Target, a glutathione peroxidase from Alphaproteobacteria: MTDLPDRLSVDPDSPFHDADLLAKGIGVRFKGEDKTNVEEYCVSENWVRLAVGNRVDRRGKALTVKLQGPVEPYIKGE

Starting design, a 77-residue minibinder: SEKALKREAADRILDLWMDAAEAVAKAKGTDDVSIVDEDTAQSVLRENRDLVKVIFPDEPEVSVEQFIDFVVEMDAQ

Here is the predicted structure of the unmutated complex.
Amino acid sequence: MTDLPDRLSVDPDSPFHDADLLAKGIGVRFKGEDKTNVEEYCVSENWVRLAVGNRVDRRGKALTVKLQGPVEPYIKGE
Amino acid sequence: SEKALKREAADRILDLWMDAAEAVAKAKGTDDVSIVDEDTAQSVLRENRDLVKVIFPDEPEVSVEQFIDFVVEMDAQ
């Protein structure tokens, strides 16, 4: 059993970043659908931040939209 | 071409989302200029029906999720 954190971010500047965990291949289901563009999730607060294409701001941070709904993270291949 | 027009319309909406995120960050006094909340993202779509209709001509209402899915698909091609 692998316990996934309540909140996880792909942004290395985030306090919720965990590179070793991300390297295992993390999938995210949002409202029951797999999303391939999740930059950050929080299960307890019921949100994801979805990257919108390859758009970045002037600081190189991904453009994201924060959507509310049930979140189910998982390790791919399990 | 139709594909190029849809891409241009989508890019315009994304620029508007970026502008909205920057305005919210400025109002809150934060540097978090690349996060758009869902309500703001939806309002931009509603305020720019001419652009949305280029992309989704047969859809009477287009959600933020539908638009994001289109952008992901567009970038995958």
């Amino acid at each position: 059993m692998t316990d996934l954190p309540d909140r996880l971010s792909v942004d290395p500047d985030s306090p919720f970043h965990d590179a070793d965990l991300l390297a295992k291949g993390i999938g995210v289901r949002f409202k029951g659908e797999d999303k391939t563009n999740v930059e950050e999730y929080c299960v307890s607060e019921n949100w994801v931040r979805l990257a919108v294409g390859n758009r970045v701001d002037r600081r190189g941070k991904a453009l994201t939209v924060k959507l509310q709904g049930p979140v189910e993270p998982y390790i791919k291949g399990e | 071409s139709e594909k190029a027009l849809k891409r241009e319309a989508a890019d315009r909406i994304l620029d508007l989302w970026m502008d909205a995120a920057e305005a919210v960050a400025k109002a809150k006094g934060t540097d978090d200029v690349s996060i758009v909340d869902e309500d703001t993202a939806q309002s931009v779509l509603r305020e720019n029906r001419d652009l949305v209709k280029v992309i989704f001509p047969d859809e009477p209402e287009v959600s933020v999720e539908q638009f994001i899915d289109f952008v992901v698909e567009m970038d995958a091609q």

The site on the target combined a hydrophobic patch (L50, V52, L63, V65, L67) with a basic rim (K31, K35, R55, R58, R59). Binder helices 1 and 4 covered the patch and offered acidic side chains to the rim, while a short binder strand paired with the backbone of target T64 and K66. Nothing here was measured; every structure and every effect on binding was predicted.

Trial 1 made the mutation V36L in the binder's strand, where valine formed backbone hydrogen bonds with target T64 and K66. In the prediction, the variant looked like neither a better nor a worse binder than the starting design, which remained the incumbent, or best design so far. Leucine kept both bonds and reached target V65, but binder S34 lost its hold on target D57 and A62, perhaps cancelling the benefit.

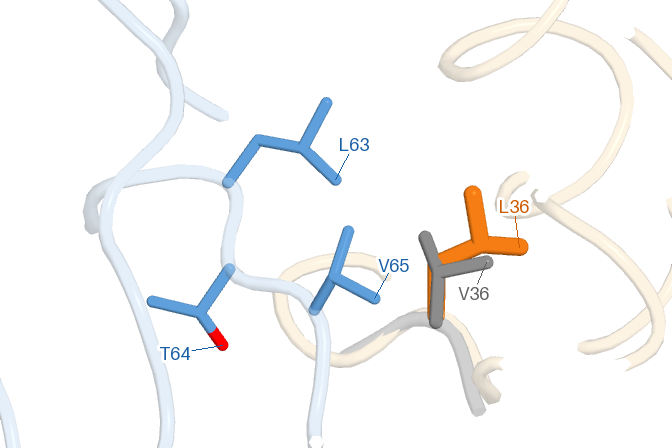
V36L, with the old side chain in gray, the new one in orange, and target L63, T64 and V65 in blue. Each close-up shows one of several predicted models, with close polar atoms joined by dashes; some don't hold up in repeat predictions, and the text doesn't count them.

Trial 2 combined V36L with I35R, replacing a strand isoleucine that lay against target R49. Put simply, the pair was predicted to make the binder stick more tightly, and both mutations entered the incumbent. R35 stayed against R49 despite their like charges and formed a salt bridge with target E40; L36 met target V65, although some nearby hydrogen bonds disappeared. Since V36L alone had been neutral, the gain probably depended on position 35, where a long polar side chain may suit the charged surroundings.

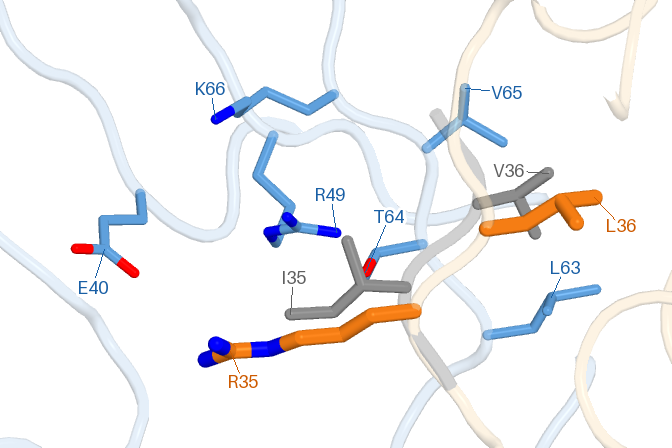
I35R and V36L beside target E40, R49 and L63 to K66.

Trial 3 tested L14R in helix 1 and A41H in helix 2. L14 rested on target V52 and R55, while A41 only grazed target V65. Introduced into the incumbent, the pair produced a large loss in predicted binding. R14 kept the same neighbours but brought a positive charge close to R55, and H41 pressed against V65 as binder W17 lost that contact. Repulsion, crowding or both could have been responsible.

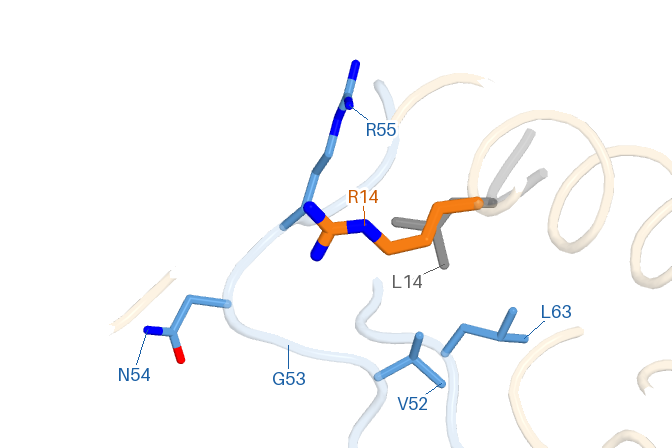
L14R beside target V52, R55 and L63.

Trial 4 paired E38D in helix 2 with I68L in helix 4. E38 lay against target L67, and I68 sat among target L50, V52 and V65. The computed consequence was greatly weakened binding. The shorter D38 only skimmed the target, L68 retained V52 alone, and binder V71 and D75 lost contacts farther along helix 4. Both mutations preserved chemical character, which suggests that reach or shape mattered at one or both positions.

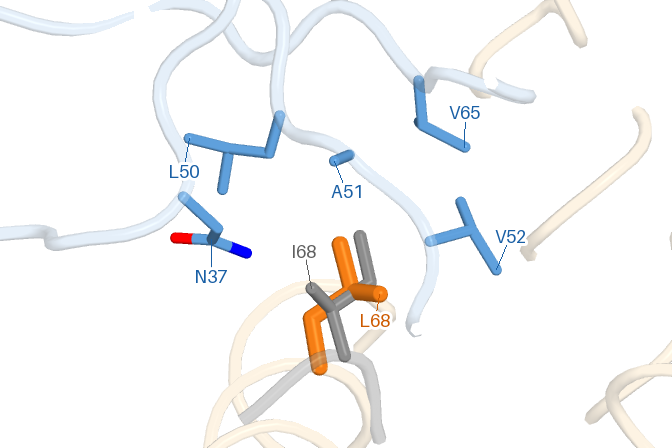
I68L among target L50, V52 and V65.

Trial 5 introduced M18R and R35Q. M18, in helix 1, touched target D57 and L63, while R35 engaged target E40 and R49. All told, the variant was predicted to bind about as well as the incumbent, and it was not kept. R18 made only glancing contact, and Q35 exchanged the salt bridge for a hydrogen bond to R49. The bridge to E40 thus seemed dispensable, unless the two mutations offset each other.

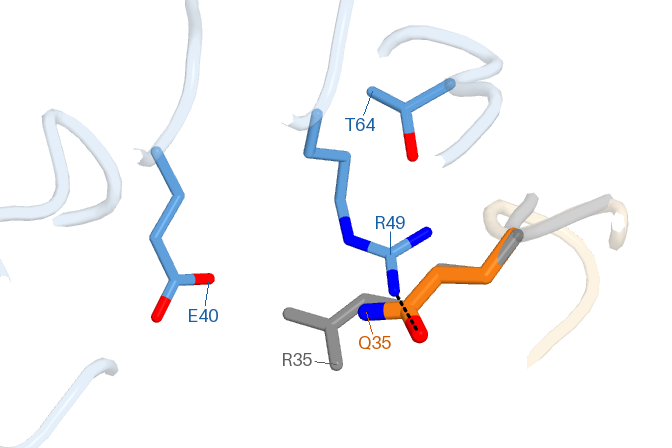
R35Q with target E40, R49 and T64.

Trial 6 made A41L alone, enlarging the alanine at the edge of target V65. Against the incumbent, the variant lost on predicted affinity. Leucine found no lasting target contact, and binder D15 lost its salt bridge to target R55, though other contacts appeared elsewhere. The extra bulk may have shifted the binder on its site.

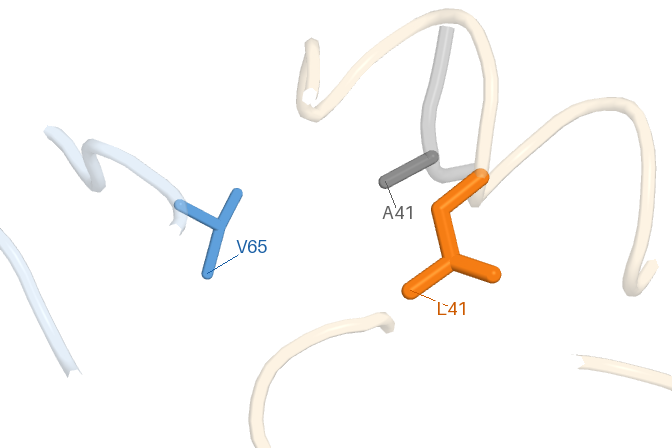
A41L near target V65.

Trial 7 combined L36F with E65A. L36 touched target V65 and paired with the backbone of T64; E65, in helix 4, lay across target F30 and L67 and formed salt bridges with K31 and K35. As modelled, the variant looked like a worse binder than the incumbent. F36 kept V65 but lost the backbone bond, and A65 retained only a faint contact with L67. Either loss could explain the result.

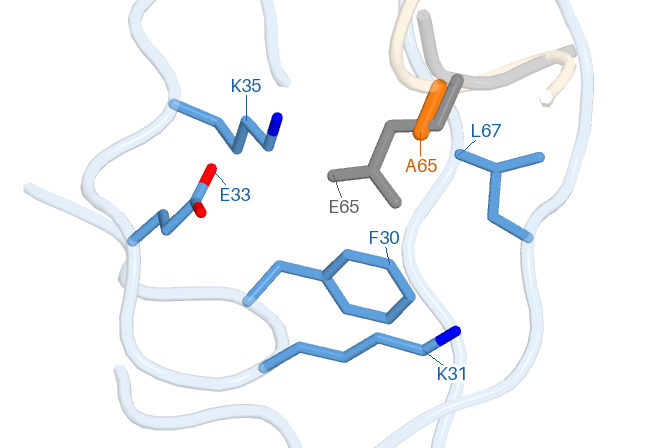
E65A facing target F30, K31, K35 and L67.

Trial 8 made E59A, at a binder loop residue with no persistent target contact. Put simply, the binder was expected to stick much as before, and the incumbent stood. Alanine did not engage the target either, so this charge probably contributed little to the interface.

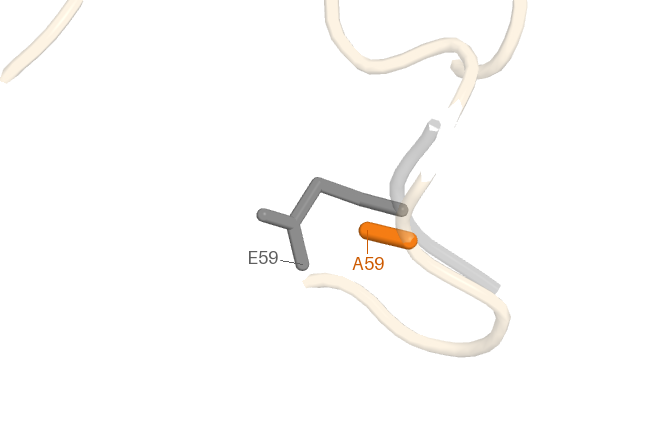
E59A, with no target residue near enough to be drawn.

Trial 9 tested D15N and L36I. D15, in helix 1, formed a salt bridge with target R55, and L36 contacted target T64 and V65. Together they produced no net change in computed binding, and neither was carried forward. I36 kept the backbone bond to T64 and leaned on target L63 instead of V65. N15 gave up the salt bridge, but binder D75 formed one with R55, possibly in compensation.

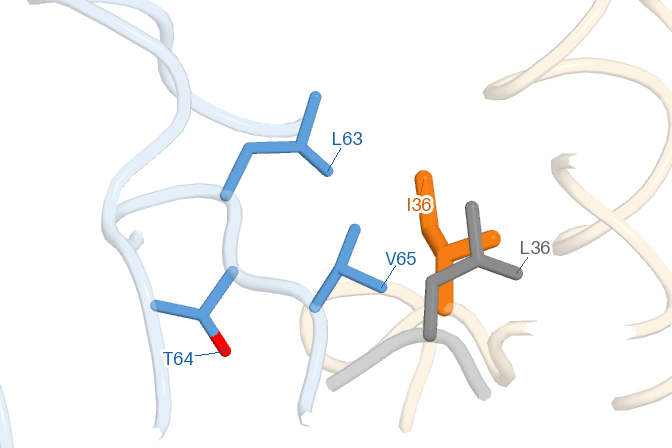
L36I alongside target L63, T64 and V65.

Trial 10 made I68M, at the isoleucine nestled among target L50, V52 and V65. The predicted consequence was weakened binding. Methionine reached the same residues, yet binder D75 lost its contact with target N54, as it had in the variant carrying I68L. The β-branched shape of isoleucine may help seat helix 4 in a way that hydrophobicity alone cannot.

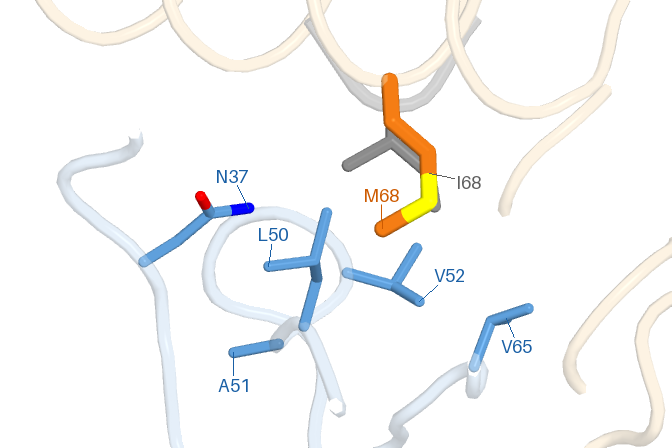
I68M surrounded by target L50, V52 and V65.

Trial 11 paired L36E with E65Q, altering the leucine beside target V65 and the glutamate that bridged to target K31 and K35. All told, the variant bound more weakly in the prediction. E36 kept its backbone bond but left V65, while Q65 stayed against target F30, K35 and L67 without either salt bridge. Adding a charge beside the hydrophobic patch and removing one beside the lysines were both plausible costs.

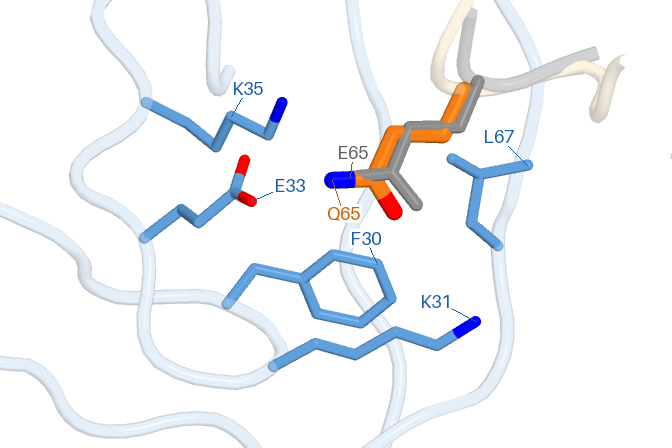
E65Q near target F30, K31, K35 and L67.

Trial 12 changed the same two residues, with the same starting contacts, through L36E and E65I. Against the incumbent, this variant also lost on modelled affinity. I65 touched target F30, K35, L50 and L67 but could form no salt bridges, and E36 again missed V65. Broader nonpolar contact apparently did not rescue the design, although the shared L36E left the cost of replacing E65 uncertain.

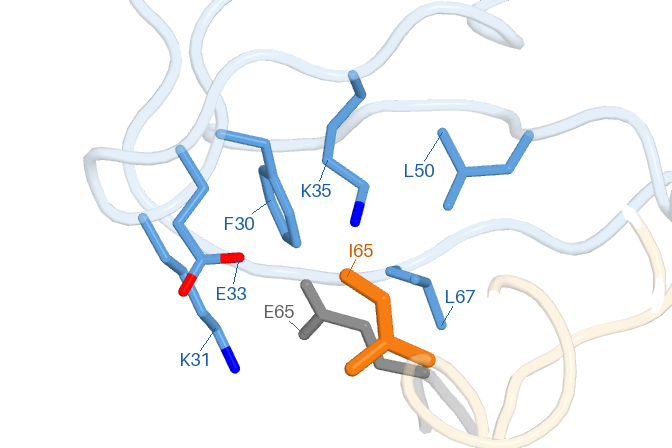
E65I with target F30, K31, K35, L50 and L67.

Trial 13 made D11E in helix 1, where aspartate held target R55 through a salt bridge and a backbone hydrogen bond. The variant looked like a better binder in the prediction and became the incumbent. E11 kept only the salt bridge, and binder V64 gained contact with target V65. The extra methylene may have let the charges pair while the binder settled more comfortably onto the patch.

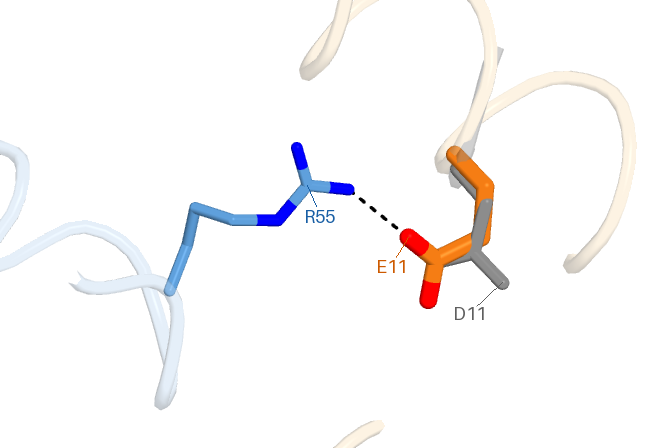
D11E opposite target R55.

Trial 14 made M18Q, replacing a methionine that now lay against target R55, D57 and L63. Put simply, the mutation was predicted to make the binder stick less tightly. Glutamine traded those contacts for a hydrogen bond to the backbone of target V56, and binder W17 and L36 each lost a hydrophobic contact. Reduced packing was a possible cause, but the contacts did not explain why M18R had been tolerated alongside R35Q.

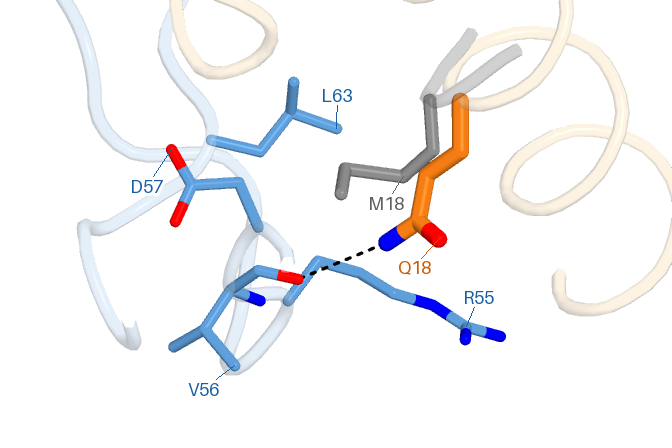
M18Q beside target R55, V56, D57 and L63.

Trial 15 combined D31P with V71L. D31, in a binder loop, formed a salt bridge with target R59, and V71, in helix 4, touched target V52. Introduced into the incumbent, they produced a loss in predicted binding. P31 had only a backbone hydrogen bond to R59, L71 extended to target G53, and binder W17 came away from target L63 and V65. The lost charge, a stiffer loop or the larger leucine could each have contributed.

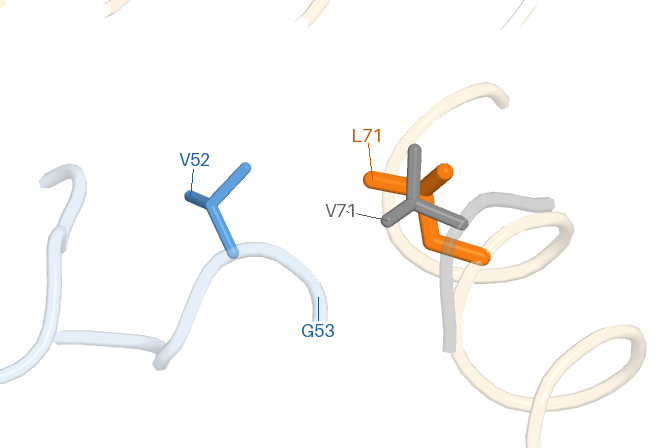
V71L next to target V52 and G53.

Trial 16 tested E11N and W17M, both in helix 1. E11 paired with target R55, while W17 spanned target V52, L63 and V65. The modelled consequence was weakened binding. N11 made a backbone hydrogen bond in place of the salt bridge, and M17 scarcely reached V52. Lost charge pairing and thinner coverage of the patch were both credible explanations.

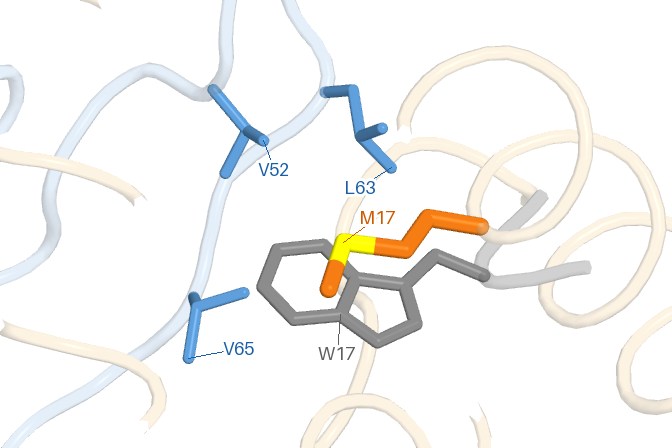
W17M facing target V52, L63 and V65.

Trial 17 made E11N alone, removing the glutamate that bridged to target R55. All told, the variant was predicted to bind more weakly. Asparagine formed a hydrogen bond to R55, but binder W17, A41 and V64 lost contacts with the patch. Being shorter and neutral, it probably could not hold R55 as glutamate did. Because E11N was harmful by itself, the separate effect of W17M remained unknown.

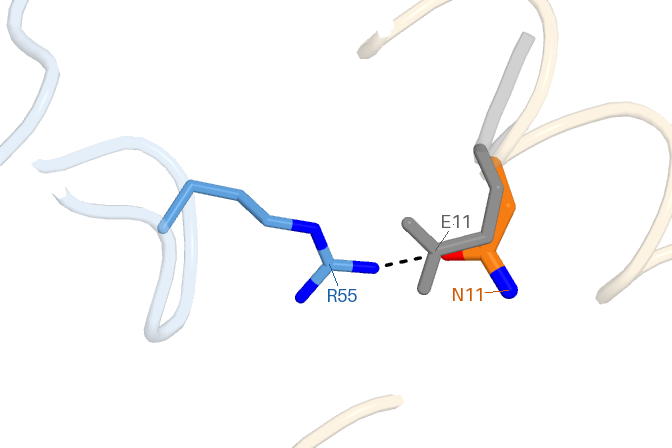
E11N opposite target R55.

The best design overall carried D11E, I35R and V36L. It was predicted to bind far better than the starting design, with a confidently modelled interface.

Final design: SEKALKREAAERILDLWMDAAEAVAKAKGTDDVSRLDEDTAQSVLRENRDLVKVIFPDEPEVSVEQFIDFVVEMDAQ

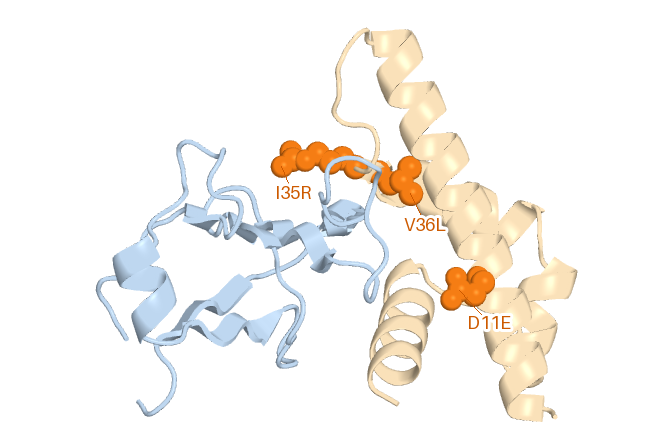
The whole final complex, with the target in pale blue, the binder in pale orange, and the side chains changed by D11E, I35R and V36L as orange spheres.

For this target, the predictions favored a closely fitted hydrophobic centre bordered by acidic side chains. The clearest preferences, each tested singly, were glutamate at binder position 11 to meet target R55, methionine over glutamine at 18, small alanine over leucine at 41, and isoleucine over methionine at 68. On the binder's strand, they favored a long polar residue at 35 and accepted valine, leucine or isoleucine at 36, with the backbone paired to target T64.

Binder L14, W17, E38 and V71 also covered the patch, while D31 and E65 met the basic rim, although the case for keeping these rested on their contacts and on paired mutations. The predictions argued against placing new charges at binder positions 14 and 36, adding bulk at 41, removing the acids at 11 and 65, and assuming that one hydrophobic side chain could stand in for another at 68.